Mutations in a nanobody designed against protein CTLA-2-beta-like

The target, protein CTLA-2-beta-like: MASASPSPDPSLDAEWQEWKRKYEKTYSQDEEGHRRMVWEENKKKIEEHNAEYEQGMASFCMGLNEFSDLPE

The starting nanobody, numbered sequentially along its chain: EVQLQASGGGFVQPGGSLRLSCAASGSGFSSYMIGWFRQAPGKEREFVSAISRSGSGGSYYADSVKGRFTISRDNSKNTVYLQMNSLRAEDTATYYCAPVRTYIYEGEPQYWGQGTQVTVSS

Predicted complex (target, then binder):
């Protein structure tokens, strides 16, 4: 089986469009799918961190920024 | 924490080239994505280019510099480079390098070091 990539989560479509509008993102057809998946991955990491923050185990909340569609 | 110092700026004619260096001290250089930013007088600081931690994960460019600027890094020398070709008057700015993250910490202060001046003029 070829590598399995997660499908985009449709419940995030509205937030994705708003994030793109906020940071003026324009992608080619071939590029957008990859950038969306990276963005979802980064958003998941942010949510996991913020759960730790709510439990008192982290000092700061995290949020998305204009680079959240980039792999590190 | 990594500490970054930009250098290599100067005066150049339109169409000319410069190579900027971003040298790191402190710990963990290879653990950071590094970016170049610039600020012209009276304008807001803007993103120019960024490079992944290893360099092979990708390089990213603002539309205004694509095809003219090339970012690279040498982790053995703790240095990131910005090769600037086909320079134009609108590239005149102070250039800064900084760690780039794919998230923000709420309430964390933003620190910018000294930049290096690039002046493109005939």
């Amino acid at each position: 089986m070829a590598s399995a990539s997660p499908s985009p989560d449709p419940s995030l479509d509205a937030e994705w469009q708003e994030w793109k509008r906020k940071y003026e993102k324009t992608y080619s057809q071939d590029e957008e799918g990859h950038r969306r998946m990276v963005w979802e991955e980064n958003k998941k990491k942010i949510e996991e961190h913020n759960a730790e923050y709510e439990q008192g185990m982290a000092s700061f909340c995290m949020g998305l920024n204009e680079f959240s569609d980039l792999p590190e | 924490e990594v500490q970054l110092q930009a250098s290599g700026g100067g005066f150049v004619q339109p169409g000319g080239s410069l190579r900027l260096s971003c040298a790191a001290s402190g710990s963990g250089f290879s653990s950071y994505m590094i970016g170049w930013f610039r600020q012209a007088p009276g304008k807001e600081r803007e993103f120019v280019s960024a490079i992944s931690r290893s360099g092979s994960g990708g390089s990213y460019y603002a539309d205004s510099v694509k095809g003219r600027f090339t970012i690279s890094r040498d982790n053995s020398k703790n240095t990131v480079y910005l090769q600037m070709n086909s320079l134009r008057a609108e590239d005149t700015a102070t250039y800064y390098c900084a760690p780039v993250r794919t998230y923000i910490y709420e309430g964390e202060p933003q620190y910018w070091g000294q930049g290096t001046q690039v002046t493109v003029s005939s």

All structures and outcomes described here are computed rather than measured, and real binding may differ.

The first trial combines M33A in CDR1 with Y103F in CDR3, and is computed to be strongly unfavorable. In the starting design, binder M33 rests against target L70 and E72, while binder Y103 lies on target I46 and M62 and hydrogen bonds to N65 through a backbone contact. Alanine removes most of one side chain and phenylalanine the hydroxyl of the other. The variant has no reliably predicted placement, so the cause cannot be traced.

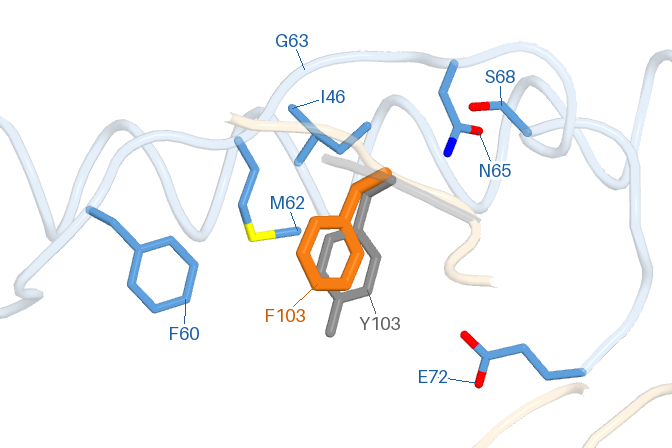
Y103F near target I46, M62 and N65, with the old side chain gray, the new one orange and target residues blue. Each close-up shows one of several predicted models, with close polar atoms joined by dashes; the description keeps to bonds found in a majority of the models.

V100I, in CDR3, is computed to be neutral. Both residues press on target F67, and binder T102 gains a backbone hydrogen bond with target E72. The aromatic ring appears equally well served by either branched hydrocarbon. The starting design remains the running best.

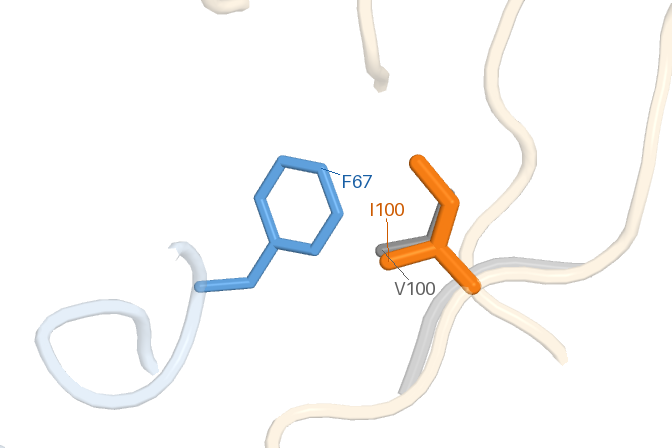
V100I beside target F67.

For T102R, also in CDR3, the computed effect is unfavorable. The threonine sits against target F67, L70 and E72, with hydrogen bonds to S68 and E72. Arginine keeps that packing, forms a salt bridge with E72 and adds hydrogen bonds to N42 and the L70 backbone. It also brings positive charge close to target K45. That repulsion, or the added bulk, may outweigh the new bonds.

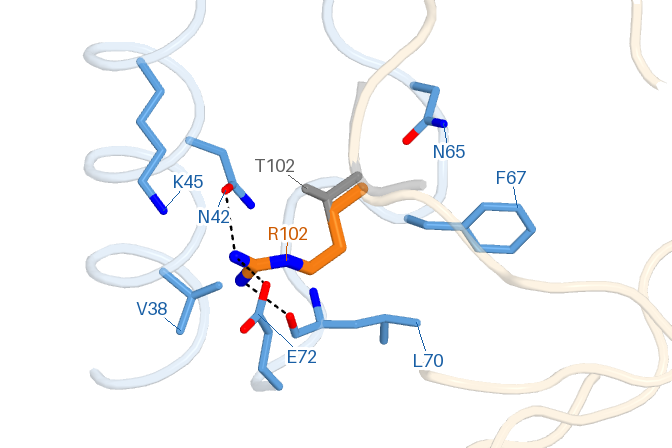
T102R among target N42, K45, F67, L70 and E72.

Together, the CDR3 mutations R101H and T102I are computed to be unfavorable. Histidine preserves the backbone hydrogen bond with target N65. Isoleucine extends to target N42 but cannot offer threonine's hydroxyl to E72, and binder I104 loses its packing on target G63. Either mutation could be responsible.

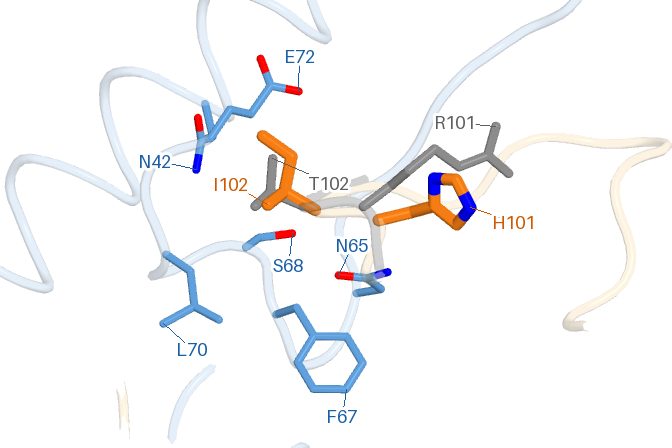
R101H and T102I with target N42, N65, F67 and E72.

Pairing V100M with T102H is likewise computed to be unfavorable. Methionine still touches target F67, but histidine gives up F67 and the hydrogen bond to E72, instead meeting N42 and bonding to the L70 backbone. Binder R53 also leaves target E72, and small gains elsewhere do not compensate. Larger residues at binder position 102 seem to be drawn toward target N42 without benefit.

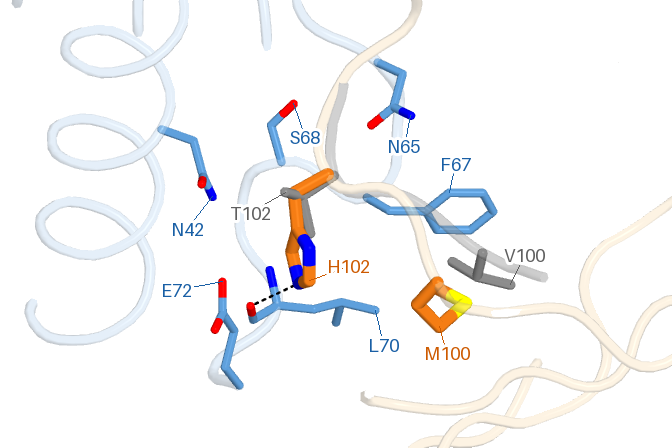
V100M and T102H with target N42, F67, L70 and E72.

Y103M is computed to be favorable and becomes the running best. Methionine retains the tyrosine's contacts with target I46 and M62 and adds the helix residues N42 and K45, although the backbone bond with N65 is lost. Binder framework residue Y60 gains a hydrogen bond to the backbone of target P71. A flexible chain may follow the surface between helix and loop better than a rigid ring.

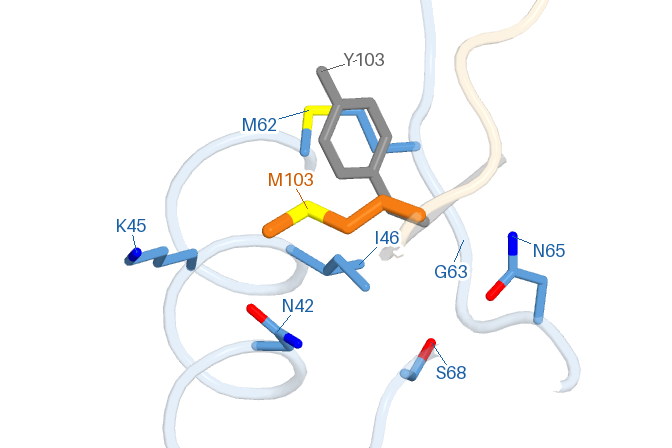
Y103M among target N42, K45, I46 and M62.

S52R in CDR2, made with R101N, is computed to be strongly unfavorable. The serine only grazes target E72, whereas arginine lies against P71 and bonds to the E72 backbone. Asparagine keeps the backbone bond with target N65, but binder Y60 loses its bond to target P71. Crowding at the target's C-terminus is one possible cause, and loss of the arginine at binder position 101 is another.

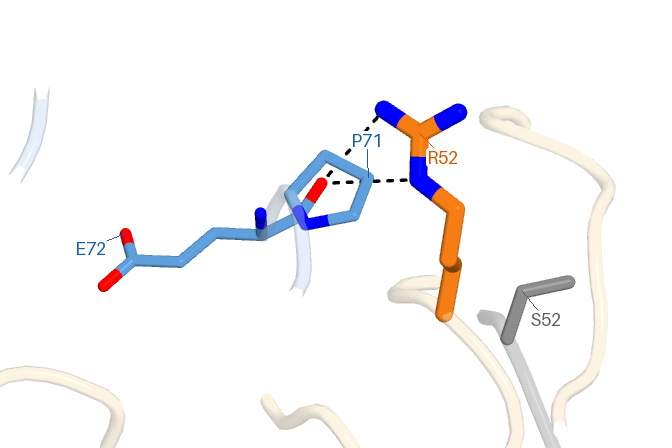
S52R beside target P71 and E72.

The adjacent CDR3 mutations I104L and Y105W are computed to be favorable, and both join the running best. Leucine maintains the backbone-to-backbone hydrogen bond with target G63 while shedding contacts with L64 and N65. Tryptophan covers target F60 and M62 as tyrosine did, and binder R53 gains a salt bridge with target E72. The broader ring plausibly suits this hydrophobic patch, though the trial cannot divide the credit.

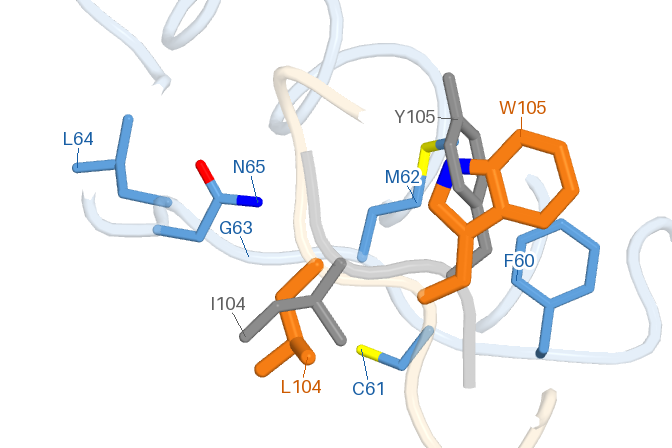
I104L and Y105W along target F60, M62, G63, L64 and N65.

R53K in CDR2 and E106D in CDR3 both conserve charge, and together they are computed to be strongly unfavorable. Lysine preserves the salt bridge with target E72. The glutamate had paired its backbone with target C61, but aspartate loses that pairing and only brushes N65. Binder M33 and Y60 also lose interactions with the target's tail. The broken backbone pairing is a likely contributor, although E106D is not tested alone.

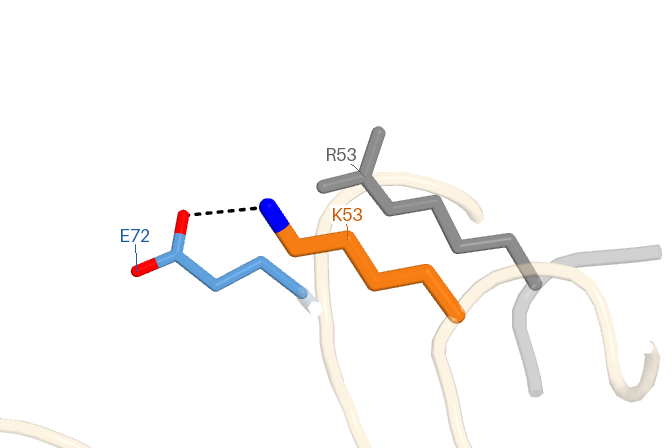
R53K beside target E72.

With M33D and S52R, the computed outcome is strongly unfavorable, and no dependable complex emerges. Aspartate puts a negative charge where methionine touched target L70 and the acidic E72, and arginine adds bulk where serine skimmed P71 and E72. Both could plausibly disturb the seating of the target's tail.

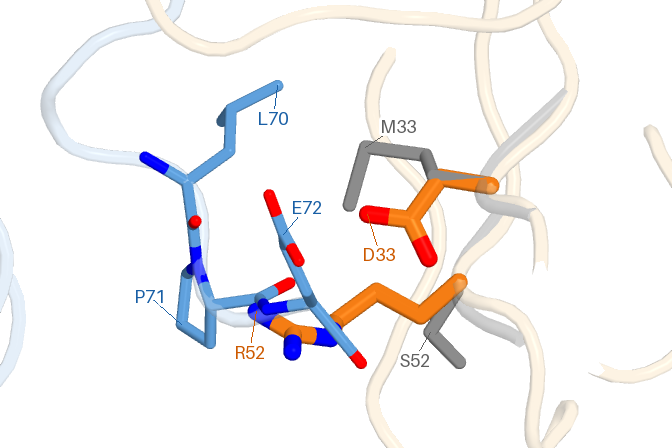
M33D and S52R, overlaid on the earlier design's pose, with target L70, P71 and E72.

On its own, M103R is computed to be unfavorable. Arginine keeps methionine's contacts with target N42, K45 and I46 and hydrogen bonds to N42, but it leaves M62 and places its charge near K45. Binder W105 also loses target M62, and binder R53 its salt bridge with target E72. In this setting the new charge has no acidic partner, which may explain the cost.

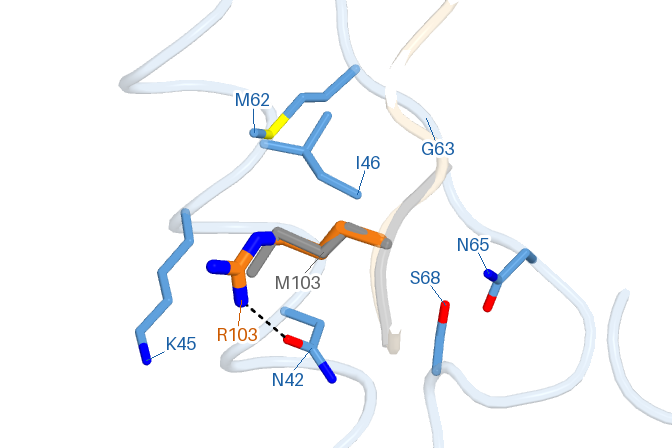
M103R among target N42, K45, I46 and M62.

The combination of T102F and E106N is computed to be strongly unfavorable. The model finds no trustworthy arrangement, so any explanation is tentative. Phenylalanine may be too large for threonine's place between target F67 and E72, and asparagine alters the residue that paired with target C61.

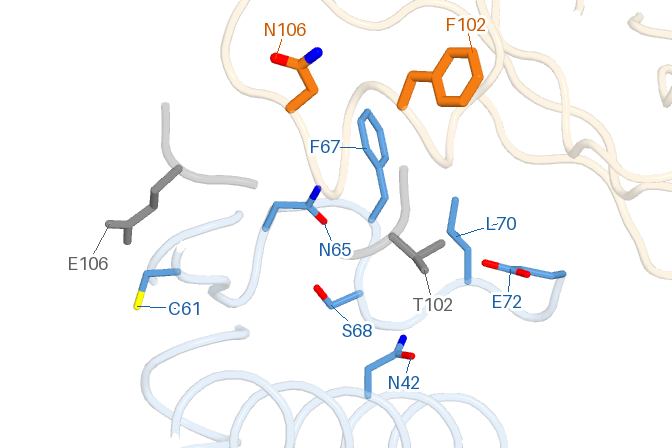
T102F and E106N, overlaid on the earlier design's pose, with target C61, F67 and E72.

T102V together with M103R is computed to be favorable, and the pair enters the running best. Valine, similar in shape to threonine, keeps the packing on target F67 and E72 and the backbone bond with S68, but has no hydroxyl for E72. Binder R103 still bonds to target N42 and lies near K45, yet now also holds M62 and forms a salt bridge with E72. Binder R53 gains a backbone pairing with target E72.

Since M103R alone was unfavorable, the valine makes the difference in this background. Removing the hydroxyl may free target E72 to pair with the arginine, offsetting the nearby K45.

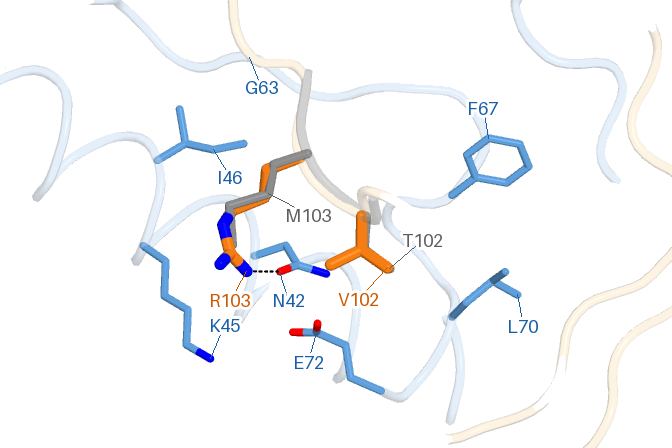
T102V and M103R with target N42, K45, I46, F67 and E72.

V102I adds a single carbon and is computed to be unfavorable. Isoleucine retains valine's contacts and reaches target N42, while binder E108 in CDR3 loses its contact with target F60. As no polar group changes, size is the likely problem, consistent with the other large residues tried here.

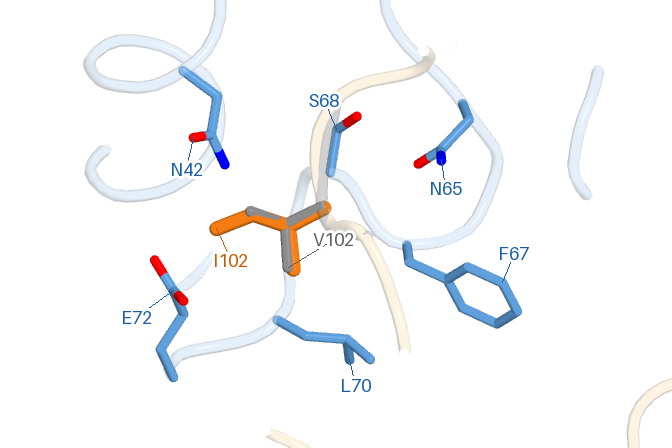
V102I among target N42, F67, S68 and E72.

The computed effect of S52R with R103L is strongly unfavorable. Leucine lies against target K45, I46, M62 and E72, but can make neither the hydrogen bond to N42 nor the salt bridge to E72. Binder R52 bonds to the target E72 backbone, while binder R53 loses its packing and backbone pairing there and binder V102 loses its bond with target S68. S52R has accompanied a large setback each time, though always with a second mutation.

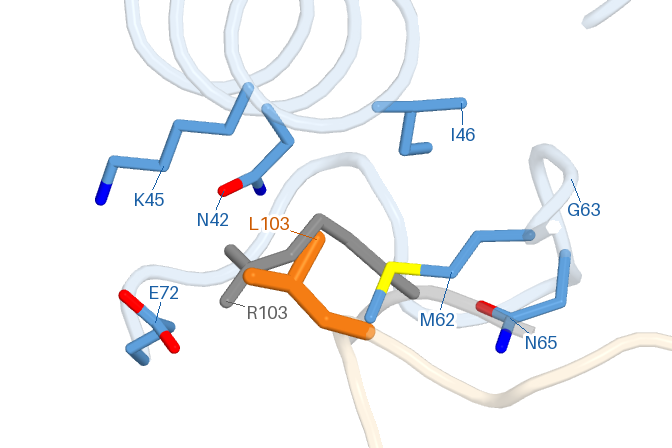
R103L among target N42, K45, I46, M62 and E72.

R101M is computed to be strongly unfavorable. Its backbone bond with target N65 survives, so the local contacts do not explain the result. Farther along the loop, binder R103 loses target M62, binder L104 its packing on target G63, and binder E106 its backbone pairing with target C61. The arginine may help hold CDR3 in shape, which would also fit the setbacks involving histidine and asparagine here.

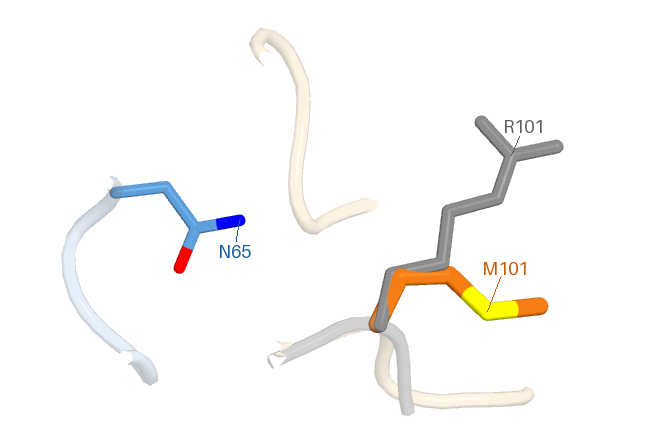
R101M beside target N65.

R53Y combined with E108M is computed to be strongly unfavorable. Binder R53 had packed and paired with target E72, and binder E108 had touched target F60. Both charges are removed, and the complex can no longer be modelled with confidence, leaving each mutation's share unknown.

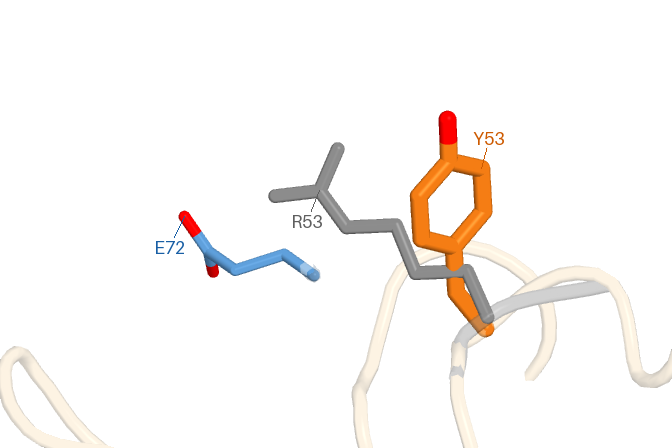
R53Y, overlaid on the earlier design's pose, with target E72.

The best design overall carries T102V, Y103R, I104L and Y105W. It is computed to be far more favorable than the start, with a confidently predicted interface.

Its sequence is: EVQLQASGGGFVQPGGSLRLSCAASGSGFSSYMIGWFRQAPGKEREFVSAISRSGSGGSYYADSVKGRFTISRDNSKNTVYLQMNSLRAEDTATYYCAPVRVRLWEGEPQYWGQGTQVTVSS

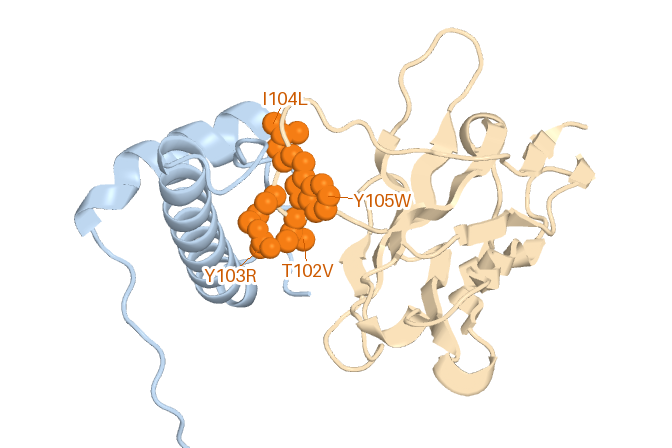
The final complex, with the target pale blue, the binder pale orange and side chains that differ from the start as orange spheres.

Against this target, the predictions favor a CDR3 that follows the loop from target F60 to S68, with backbone hydrogen bonds from binder R101, V102, L104 and E106 to target N65, S68, G63 and C61, respectively. Target F67 takes hydrophobic partners: binder framework residues F37 and F47, valine or isoleucine at position 100, and a compact valine at 102. Binder position 103 suits a long, flexible chain across target N42, K45, I46 and M62, either methionine or, with valine beside it, an arginine that reaches target E72. Leucine at 104 and a broad aromatic at 105, over target F60 and M62, are favored as a pair.

At the target's tail, L70 to E72, the predictions favor keeping binder M33, Y60, R53 and a small residue at 52, although the evidence for 33, 52 and 53 comes only from paired mutations and Y60 was never varied. They disfavor anything larger than valine or threonine at binder position 102, positive charge near target K45 unless the rest of the interface accommodates it, replacement of binder R101, and changes that break the backbone pairing of binder E106 with target C61.